# Minibinder variants against the antirestriction protein ArdA

The target is the antirestriction protein ArdA from Microbacterium.

Target sequence: MSPEMPPSPEQQPSGPDDKAPFGPEAAASVERSLATLRDPDDALRILRGVKESGSAFAAYLLSPETNVAAPDILDSFYNSYADAWETFAEFRHDVLEGLGWLQALERVMSEQGIPDDHLTWNHSAVDKQILDTYDVVHLDGWWHVFNK

Starting binder sequence: MTPEEEAALQARVARMLDDLIERAYALRREIHATPSGEGREELFEKMLRLLKEGRQEIAQVLVDNR

This is the structural model for those sequences.
């Protein structure tokens, strides 16, 4: 039985700083979402999400499970959003670190004298488990991660 | 694009979005102050037009400066 993936790291600084820039894919995501809305209050709610959370919220709008007309869409976004990474490899590394697996393996290899370059992770298997655990959206060169 | 140019673009987009939101809230307040059947529908359409045009302008700025 595979262990469960850890909850995503909720680091900082998540509040006022959006790590990922707001680019053309983010703008297209917002435009597509707004084009389906005829209620001005729903449309204004989307724009508030974009003002508050930028590309992260634009990434949320791309998720197929997101209902862009939902009155609670901002709460749903805040409750599910984990973070963004510039590369998937950095995200994978942080997942393995959060599981404690990197530290445990390093300790055993050091104790047994196994050189660092003699073992490598099966990235394909790790990534499959990651994608089974999280909703992951690639937008404007950044990887945005949501808890399922 | 240089980091300085990127930062300027992001600041411009933020200002455009702030302005759009402020104008939309002003219309929303006017809609709430207007009785049903007394021009409220025209204000709704004005707000929809404002939001549509504003979002298209922001998207175009981002595409043009990619």
């Amino acid at each position: 039985m595979s262990p469960e993936m850890p909850p995503s790291p909720e680091q900082q600084p998540s509040g006022p700083d959006d790590k990922a820039p707001f680019g053309p894919e983010a703008a297209a995501s917002v435009e597509r979402s707004l084009a389906t809305l005829r209620d001005p209050d729903d449309a204004l709610r989307i724009l508030r999400g974009v003002k508050e959370s930028g590309s992260a919220f634009a990434a949320y709008l791309l998720s197929p499970e997101t209902n862009v007309a939902a009155p609670d869409i901002l709460d749903s976004f805040y409750n599910s959003y984990a973070d963004a990474w510039e590369t998937f490899a950095e995200f994978r590394h942080d997942v393995l670190e959060g599981l404690g697996w990197l530290q445990a393996l390093e300790r055993v290899m050091s104790e047994q004298g196994i050189p660092d370059d003699h073992l490598t992770w099966n990235h394909s298997a790790v990534d499959k488990q990651i994608l089974d655990t999280y909703d992951v959206v690639h937008l404007d060169g950044w990887w945005h991660v949501f808890n399922k | 694009m240089t980091p300085e140019e990127e930062a300027a673009l992001q600041a411009r987009v933020a200002r455009m979005l702030d302005d759009l939101i402020e104008r939309a809230y002003a219309l929303r307040r006017e809609i709430h102050a207007t009785p049903s059947g007394e021009g409220r529908e025209e204000l709704f359409e004005k707000m929809l037009r404002l939001l549509k045009e504003g979002r298209q302008e922001i998207a175009q700025v981002l595409v043009d400066n990619r």

All structures here are computed rather than measured, as is every verdict on whether an edit strengthens, weakens or preserves binding.

## 1. I21D

The binder is modified by I21D, and its predicted affinity for the target falls. In the parent (the best design so far, here the starting sequence), I21 sits on helix 1 and rests against target L47 and K51. With aspartate there, the binder cannot be placed reliably on the target, so there are no new contacts to compare. A short, charged side chain is probably a poor partner for a leucine and the hydrocarbon stem of a lysine. The parent keeps I21.

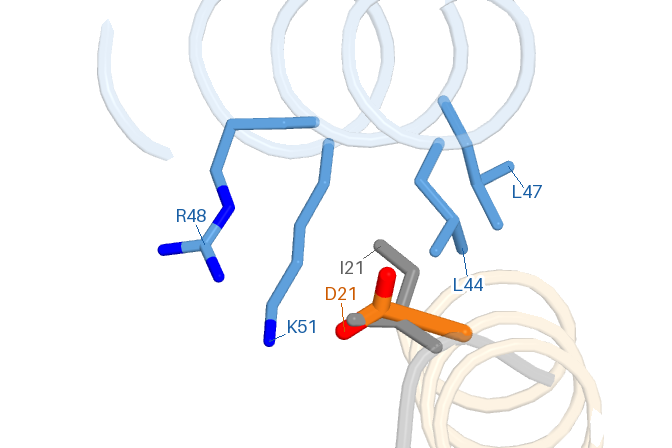
The I21D site with target L44, L47, R48 and K51, showing the old side chain in gray, the new one in orange and the target's residues in blue. Only one of the repeated predictions is pictured each time, with dashes for its possible hydrogen bonds; a bond that most other predictions lack is treated as absent in the text.

## 2. L51I

L51I is predicted to be strongly favorable for binding. On binder helix 2, L51 touches only target L47, whereas I51 also reaches target L34, A43 and L44. Next to it, binder K52 gains a hydrogen bond to the backbone of target L37.

Leucine and isoleucine have the same volume and differ in where they branch, so the gain is probably a matter of shape. A branch closer to the backbone seems to seat the side chain better in this hydrophobic patch. The mutant becomes the parent.

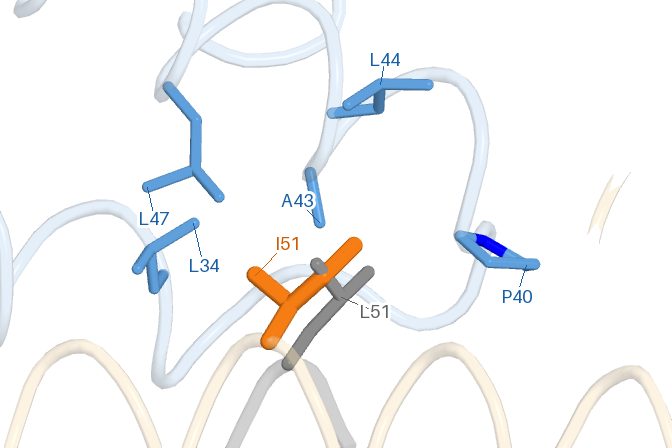
The L51I site with target L34, P40, A43, L44 and L47.

## 3. V13K

The V13K mutant is expected to bind much less avidly than the parent. V13, on binder helix 1, only grazes target F22, and K13 finds no lasting partner. One turn away, binder Q10 loses its contacts with target P21 and F22, including a hydrogen bond to the F22 backbone. New contacts appear farther along, from binder I31 to target P40 and from binder F44 to target L37 and R38.

The long, charged lysine appears to shift the whole binder, which would explain how a position with so little direct contact can matter so much. The parent keeps V13.

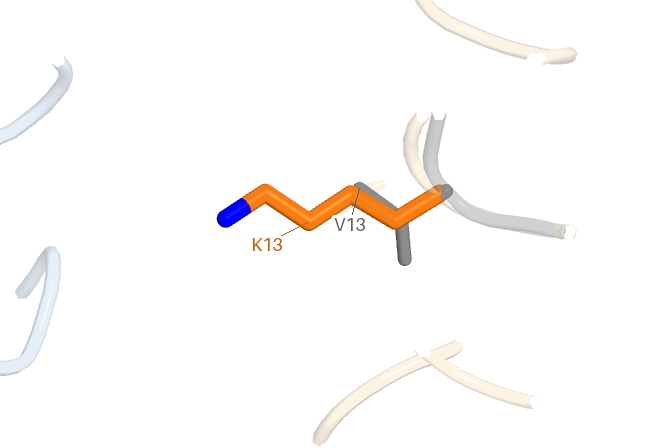
The V13K site, with the old binder laid onto the new pose and no target residue near enough to draw.

## 4. F44A

The modelled complex with F44A is tighter than the parent's. F44, on binder helix 2, leans against target P40, while alanine hardly reaches it. Less contact does not by itself explain a gain. One possibility is that the bulky ring acts as a spacer, and that removing it lets the neighboring surfaces settle together. The edit is carried forward, making the parent L51I/F44A.

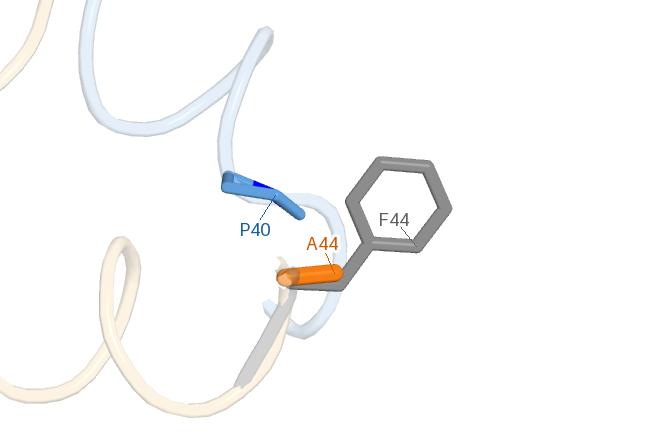
The F44A site with target P40.

## 5. E6M

E6M makes essentially no difference to predicted complex formation. Position 6 lies near the start of binder helix 1, and glutamate and methionine alike only brush target P21. Binder L62 picks up a contact with target P24, to no evident benefit. The site is probably too peripheral for the exchange of a charge for a hydrophobic chain to count. The parent keeps E6.

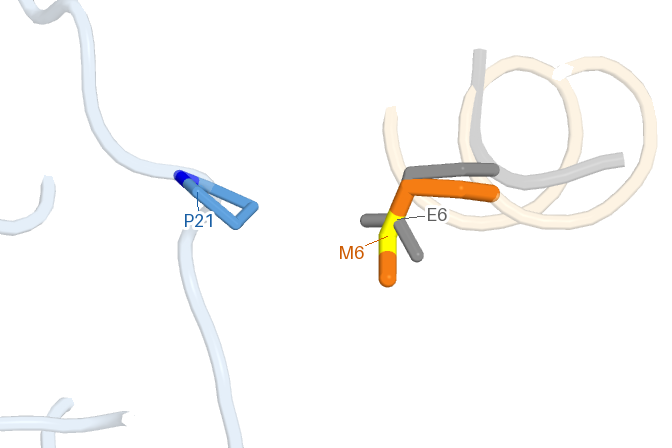
The E6M site with target P21.

## 6. A44Y

Owing to A44Y, the modelled complex weakens sharply. Tyrosine restores the contact with target P40 that alanine scarcely makes, but other contacts along binder helix 2 give way. Binder L48 leaves target R38, binder I51 leaves target L44, and binder K52 loses a hydrogen bond that it makes in the parent to the backbone of target L34.

Both aromatic residues at position 44 fare worse than alanine, which supports the idea that bulk here props the helix away from the target. The parent keeps A44.

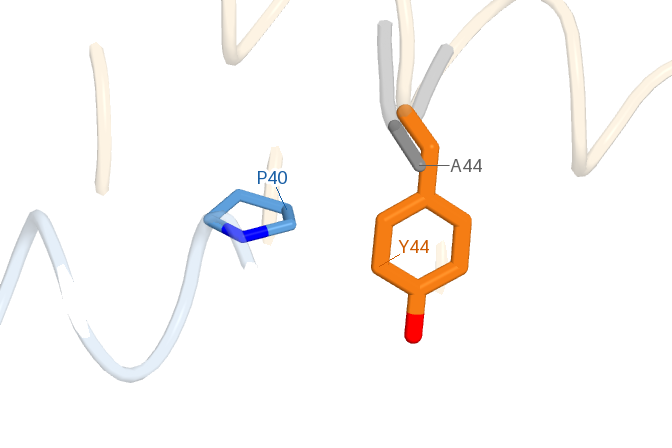
The A44Y site with target P40.

## 7. D18P

When the binder is modified by D18P, its predicted affinity falls steeply. In the parent, D18 on helix 1 forms a salt bridge with target K51; for the mutant, no trustworthy bound arrangement emerges. Proline removes the charge and also lacks the amide hydrogen that a helix needs, so it may distort the segment carrying binder L17 and I21. This mutant cannot separate the two effects. The parent keeps D18.

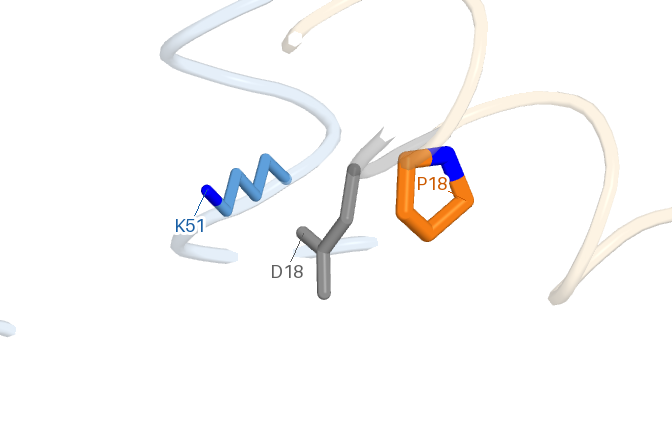
The D18P site with target K51.

## 8. I21R

I21R is predicted to be strongly unfavorable for binding. The parent's I21 lies against target L47 and K51, while the mutant's position on the target is too uncertain to read contacts from. Arginine brings a positive charge close to target R48 and K51, where repulsion is plausible. Since negatively charged aspartate also does poorly, the simpler inference is that both lack the hydrophobic fit of isoleucine. The edit is dropped.

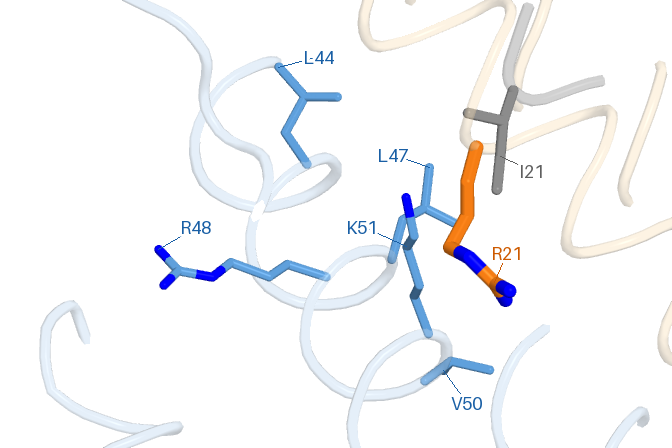
The I21R site with target L44, L47, R48, V50 and K51.

## 9. R55K

The R55K mutant is expected to bind about as well as the parent. R55, on binder helix 2, runs alongside target V30, E31 and L34 and forms a salt bridge with E31. Lysine keeps V30 and L34, gives up E31 and reaches target L47. Binder K52 meanwhile trades its hydrogen bond to the backbone of target L34 for simple contact with that residue.

The salt bridge therefore seems either to be worth little or to be offset by the new nonpolar contact. The parent keeps R55.

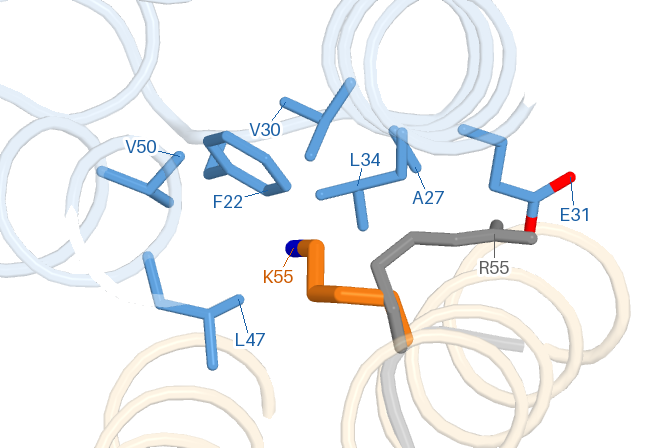
The R55K site with target F22, A27, V30, E31, L34, L47 and V50.

## 10. I21T

The modelled complex with I21T is much looser than the parent's. Threonine still touches target K51 but loses the contact that isoleucine makes with target L47. It branches at the same carbon as isoleucine, yet it is shorter and carries a hydroxyl. Avoiding a charge is apparently not enough at binder position 21, which seems to need enough nonpolar bulk to cover target L47. The parent is unchanged.

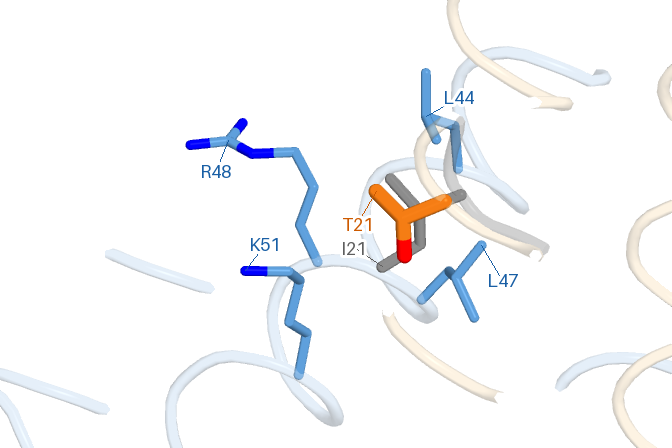
The I21T site with target L44, L47, R48 and K51.

## 11. I21Q

For complex formation, the predicted consequence of I21Q is a large loss. Glutamine, like threonine, keeps target K51 and lets go of target L47, and here binder I51 loses L47 too. Binder Y25 gains contact with target R48, while binder K52 touches target L34 instead of hydrogen bonding to its backbone.

Glutamine has the length that threonine lacks, so polarity is the likely problem shared by these replacements. The parent keeps I21.

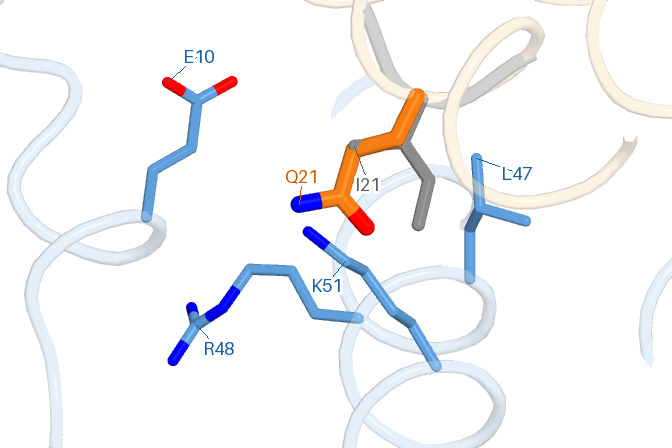
The I21Q site with target E10, L47, R48 and K51, the old binder laid onto the new pose.

## 12. A59I

Owing to A59I, the complex is predicted to weaken. A59, on binder helix 2, only skims target A27, whereas isoleucine presses against both A27 and target E31. The added contact does not account for the loss. A branched side chain may crowd a spot where the helices approach closely, and isoleucine also favors a helix less than alanine does. The parent keeps A59.

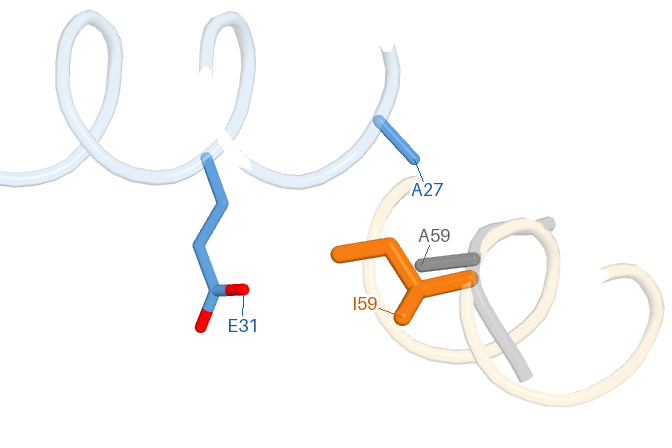
The A59I site with target A27 and E31.

## 13. R55F

The binder is modified by R55F, and its predicted affinity rises. Phenylalanine gives up the salt bridge with target E31 but stays in contact with target V30, E31 and L34, and extends to target F22, A27 and L47. Along helix 2, binder K52 now touches target L34, binder A59 meets target E31, and binder L62 meets target P24.

Apart from E31, the target surface facing position 55 is nonpolar, so a hydrophobic side chain probably suits it better than a charged one. The parent becomes L51I/F44A/R55F.

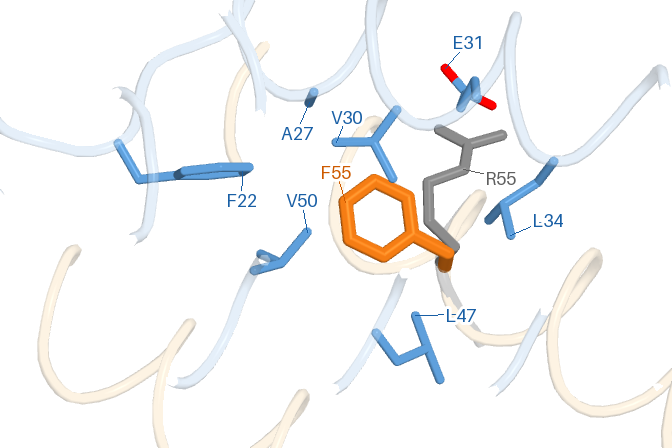
The R55F site with target F22, A27, V30, E31, L34, L47 and V50.

## 14. I51W

I51W is computed to be highly unfavorable for binding. Tryptophan retains target A43 and L47 but exchanges target L34 and L44 for D39 and P40. Elsewhere, binder L17 loses target L47, binder M47 loses target L44, and binder K52 loses target L34, although binder Q56 gains target E31.

The indole is probably too large for the space that isoleucine fills, and disturbs the seating of both binder helices. Taken with leucine, it suggests that this position selects for shape as well as hydrophobicity. The parent keeps I51.

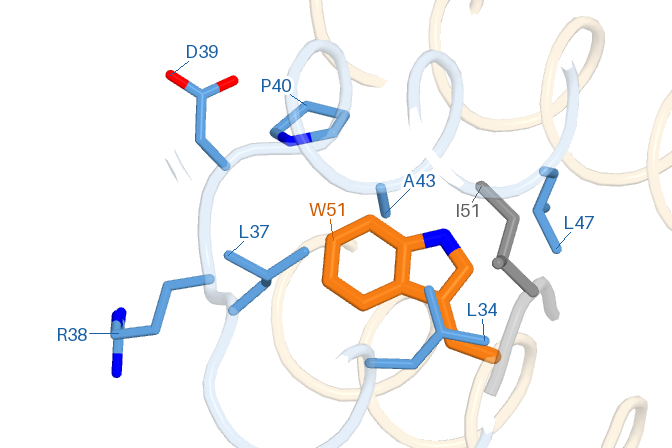
The I51W site with target L34, L37, R38, D39, P40, A43 and L47.

## 15. F55V

The F55V mutant is expected to bind much as the parent does. Valine holds on to target V30, E31 and L34 but falls short of F22, A27 and L47, and binder L17 also loses target L47.

That so much smaller a side chain does as well suggests that the advantage of phenylalanine over arginine comes more from being nonpolar than from its wider reach. With no predicted gain, the parent keeps F55.

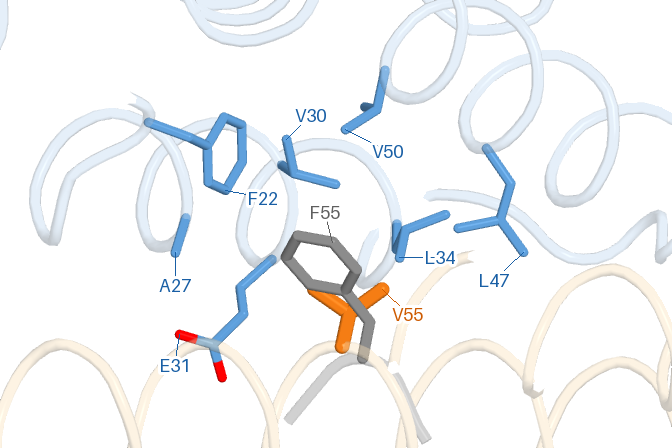
The F55V site with target F22, A27, V30, E31, L34, L47 and V50.

## 16. L48F

The modelled complex with L48F is about as tight as the parent's. L48, on binder helix 2, lies against target R38 and P40. Phenylalanine keeps both and adds target L37 and A43, but binder K52 loses its hydrogen bond to the L37 backbone. The gain and the loss may cancel, and this site seems to accept a ring more readily than binder position 44 does. The parent keeps L48.

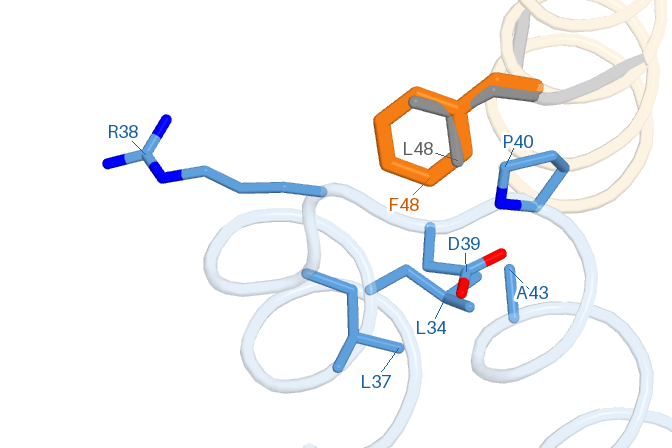
The L48F site with target L34, L37, R38, D39, P40 and A43.

## 17. R66A

R66A has no appreciable consequence for predicted complex formation. R66 is the binder's C-terminal residue, just beyond helix 2, and rests on target P24, which alanine barely reaches. Chain ends tend to be mobile and exposed to solvent, so a contact made there probably contributes little. The parent keeps R66.

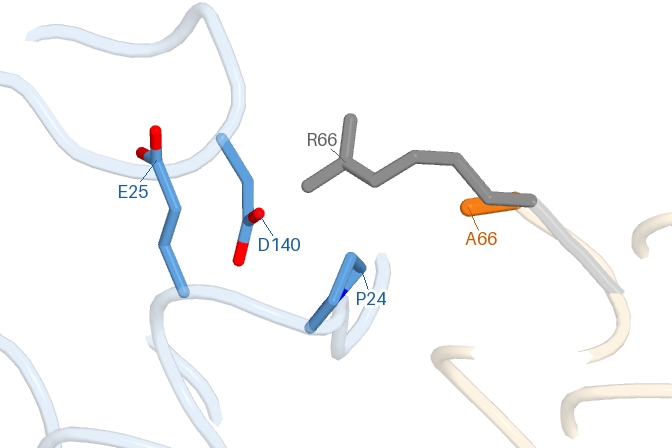
The R66A site with target P24, E25 and D140.

## 18. Y25E

With Y25E, the modelled complex stays about as strong as before. Y25, on binder helix 1, touches target L44. Glutamate preserves that contact and adds a salt bridge with target R48. An exposed ion pair often yields little, because both partners give up favorable interactions with water to form it, and here it may only make up for the lost ring. The parent keeps Y25.

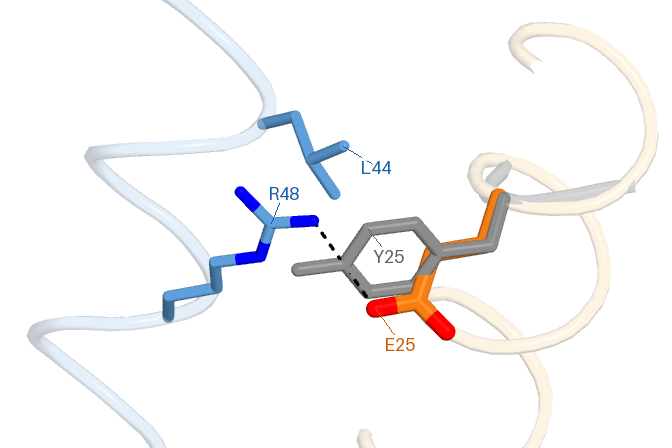
The Y25E site with target L44 and R48.

## 19. K52R

When the binder is modified by K52R, its predicted affinity holds steady. K52, on binder helix 2, touches target L34 and donates a hydrogen bond to the backbone of target L37. Arginine leans on target A35 instead and hydrogen bonds to the backbones of L34, A35 and L37. Either basic side chain seems able to serve the carbonyls at the end of this target helix, and the extra bonds bring no evident advantage. The parent keeps K52.

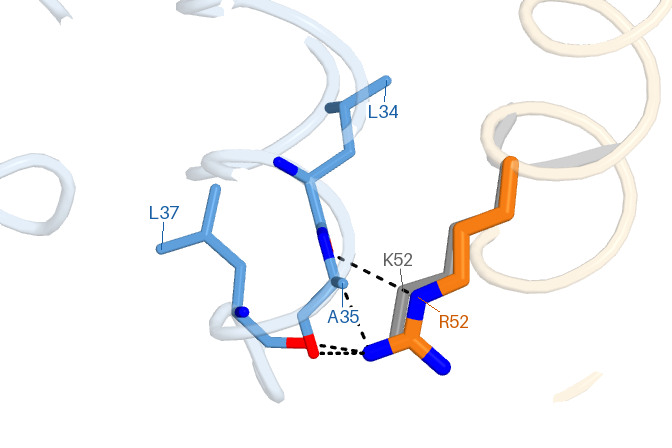
The K52R site with target L34, A35 and L37.

## The best design and what ArdA wants from a binder

The best design is L51I/F44A/R55F. It is predicted to bind far better than the starting design, and its interface is modelled with confidence.

Final binder sequence: MTPEEEAALQARVARMLDDLIERAYALRREIHATPSGEGREELAEKMLRLIKEGFQEIAQVLVDNR

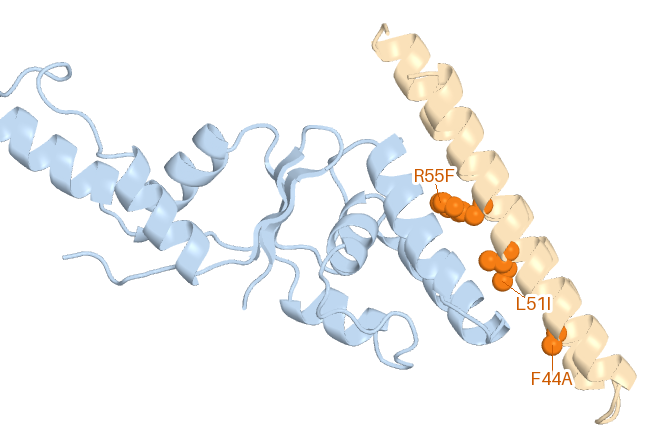
The whole final complex, with the target in pale blue, the binder in pale orange and the side chains changed by L51I/F44A/R55F as orange spheres.

The predictions favor a binder that covers the hydrophobic face formed by target V30, L34, A43, L44 and L47 with well-fitted nonpolar side chains. Isoleucine is the preferred residue among those tried at binder positions 21 and 51, both of which meet target L47. Position 55 favors a hydrophobic residue but is tolerant of size, with valine matching phenylalanine. Alanine is favored at positions 44 and 59, opposite target P40 and A27, where larger residues add contact yet lower predicted binding.

Around this core, the model has binder Q10 hydrogen bonding to the backbone of target F22, binder D18 pairing with target K51, and lysine or arginine at binder position 52 reaching the backbone of target L37. Binder L17, L20, M47 and L62 add nonpolar contact and binder R28 pairs with target D41, though none of these is tested by an edit. Binder positions 6, 25, 48 and 66 tolerate the replacements tried, and added salt bridges or hydrogen bonds at the rim bring no predicted gain.

The predictions disfavor polar or charged residues at binder position 21, lysine at 13, proline within helix 1 at 18, aromatic rings at 44, tryptophan at 51 and isoleucine at 59. Overall, they reward close hydrophobic fit more than additional contacts.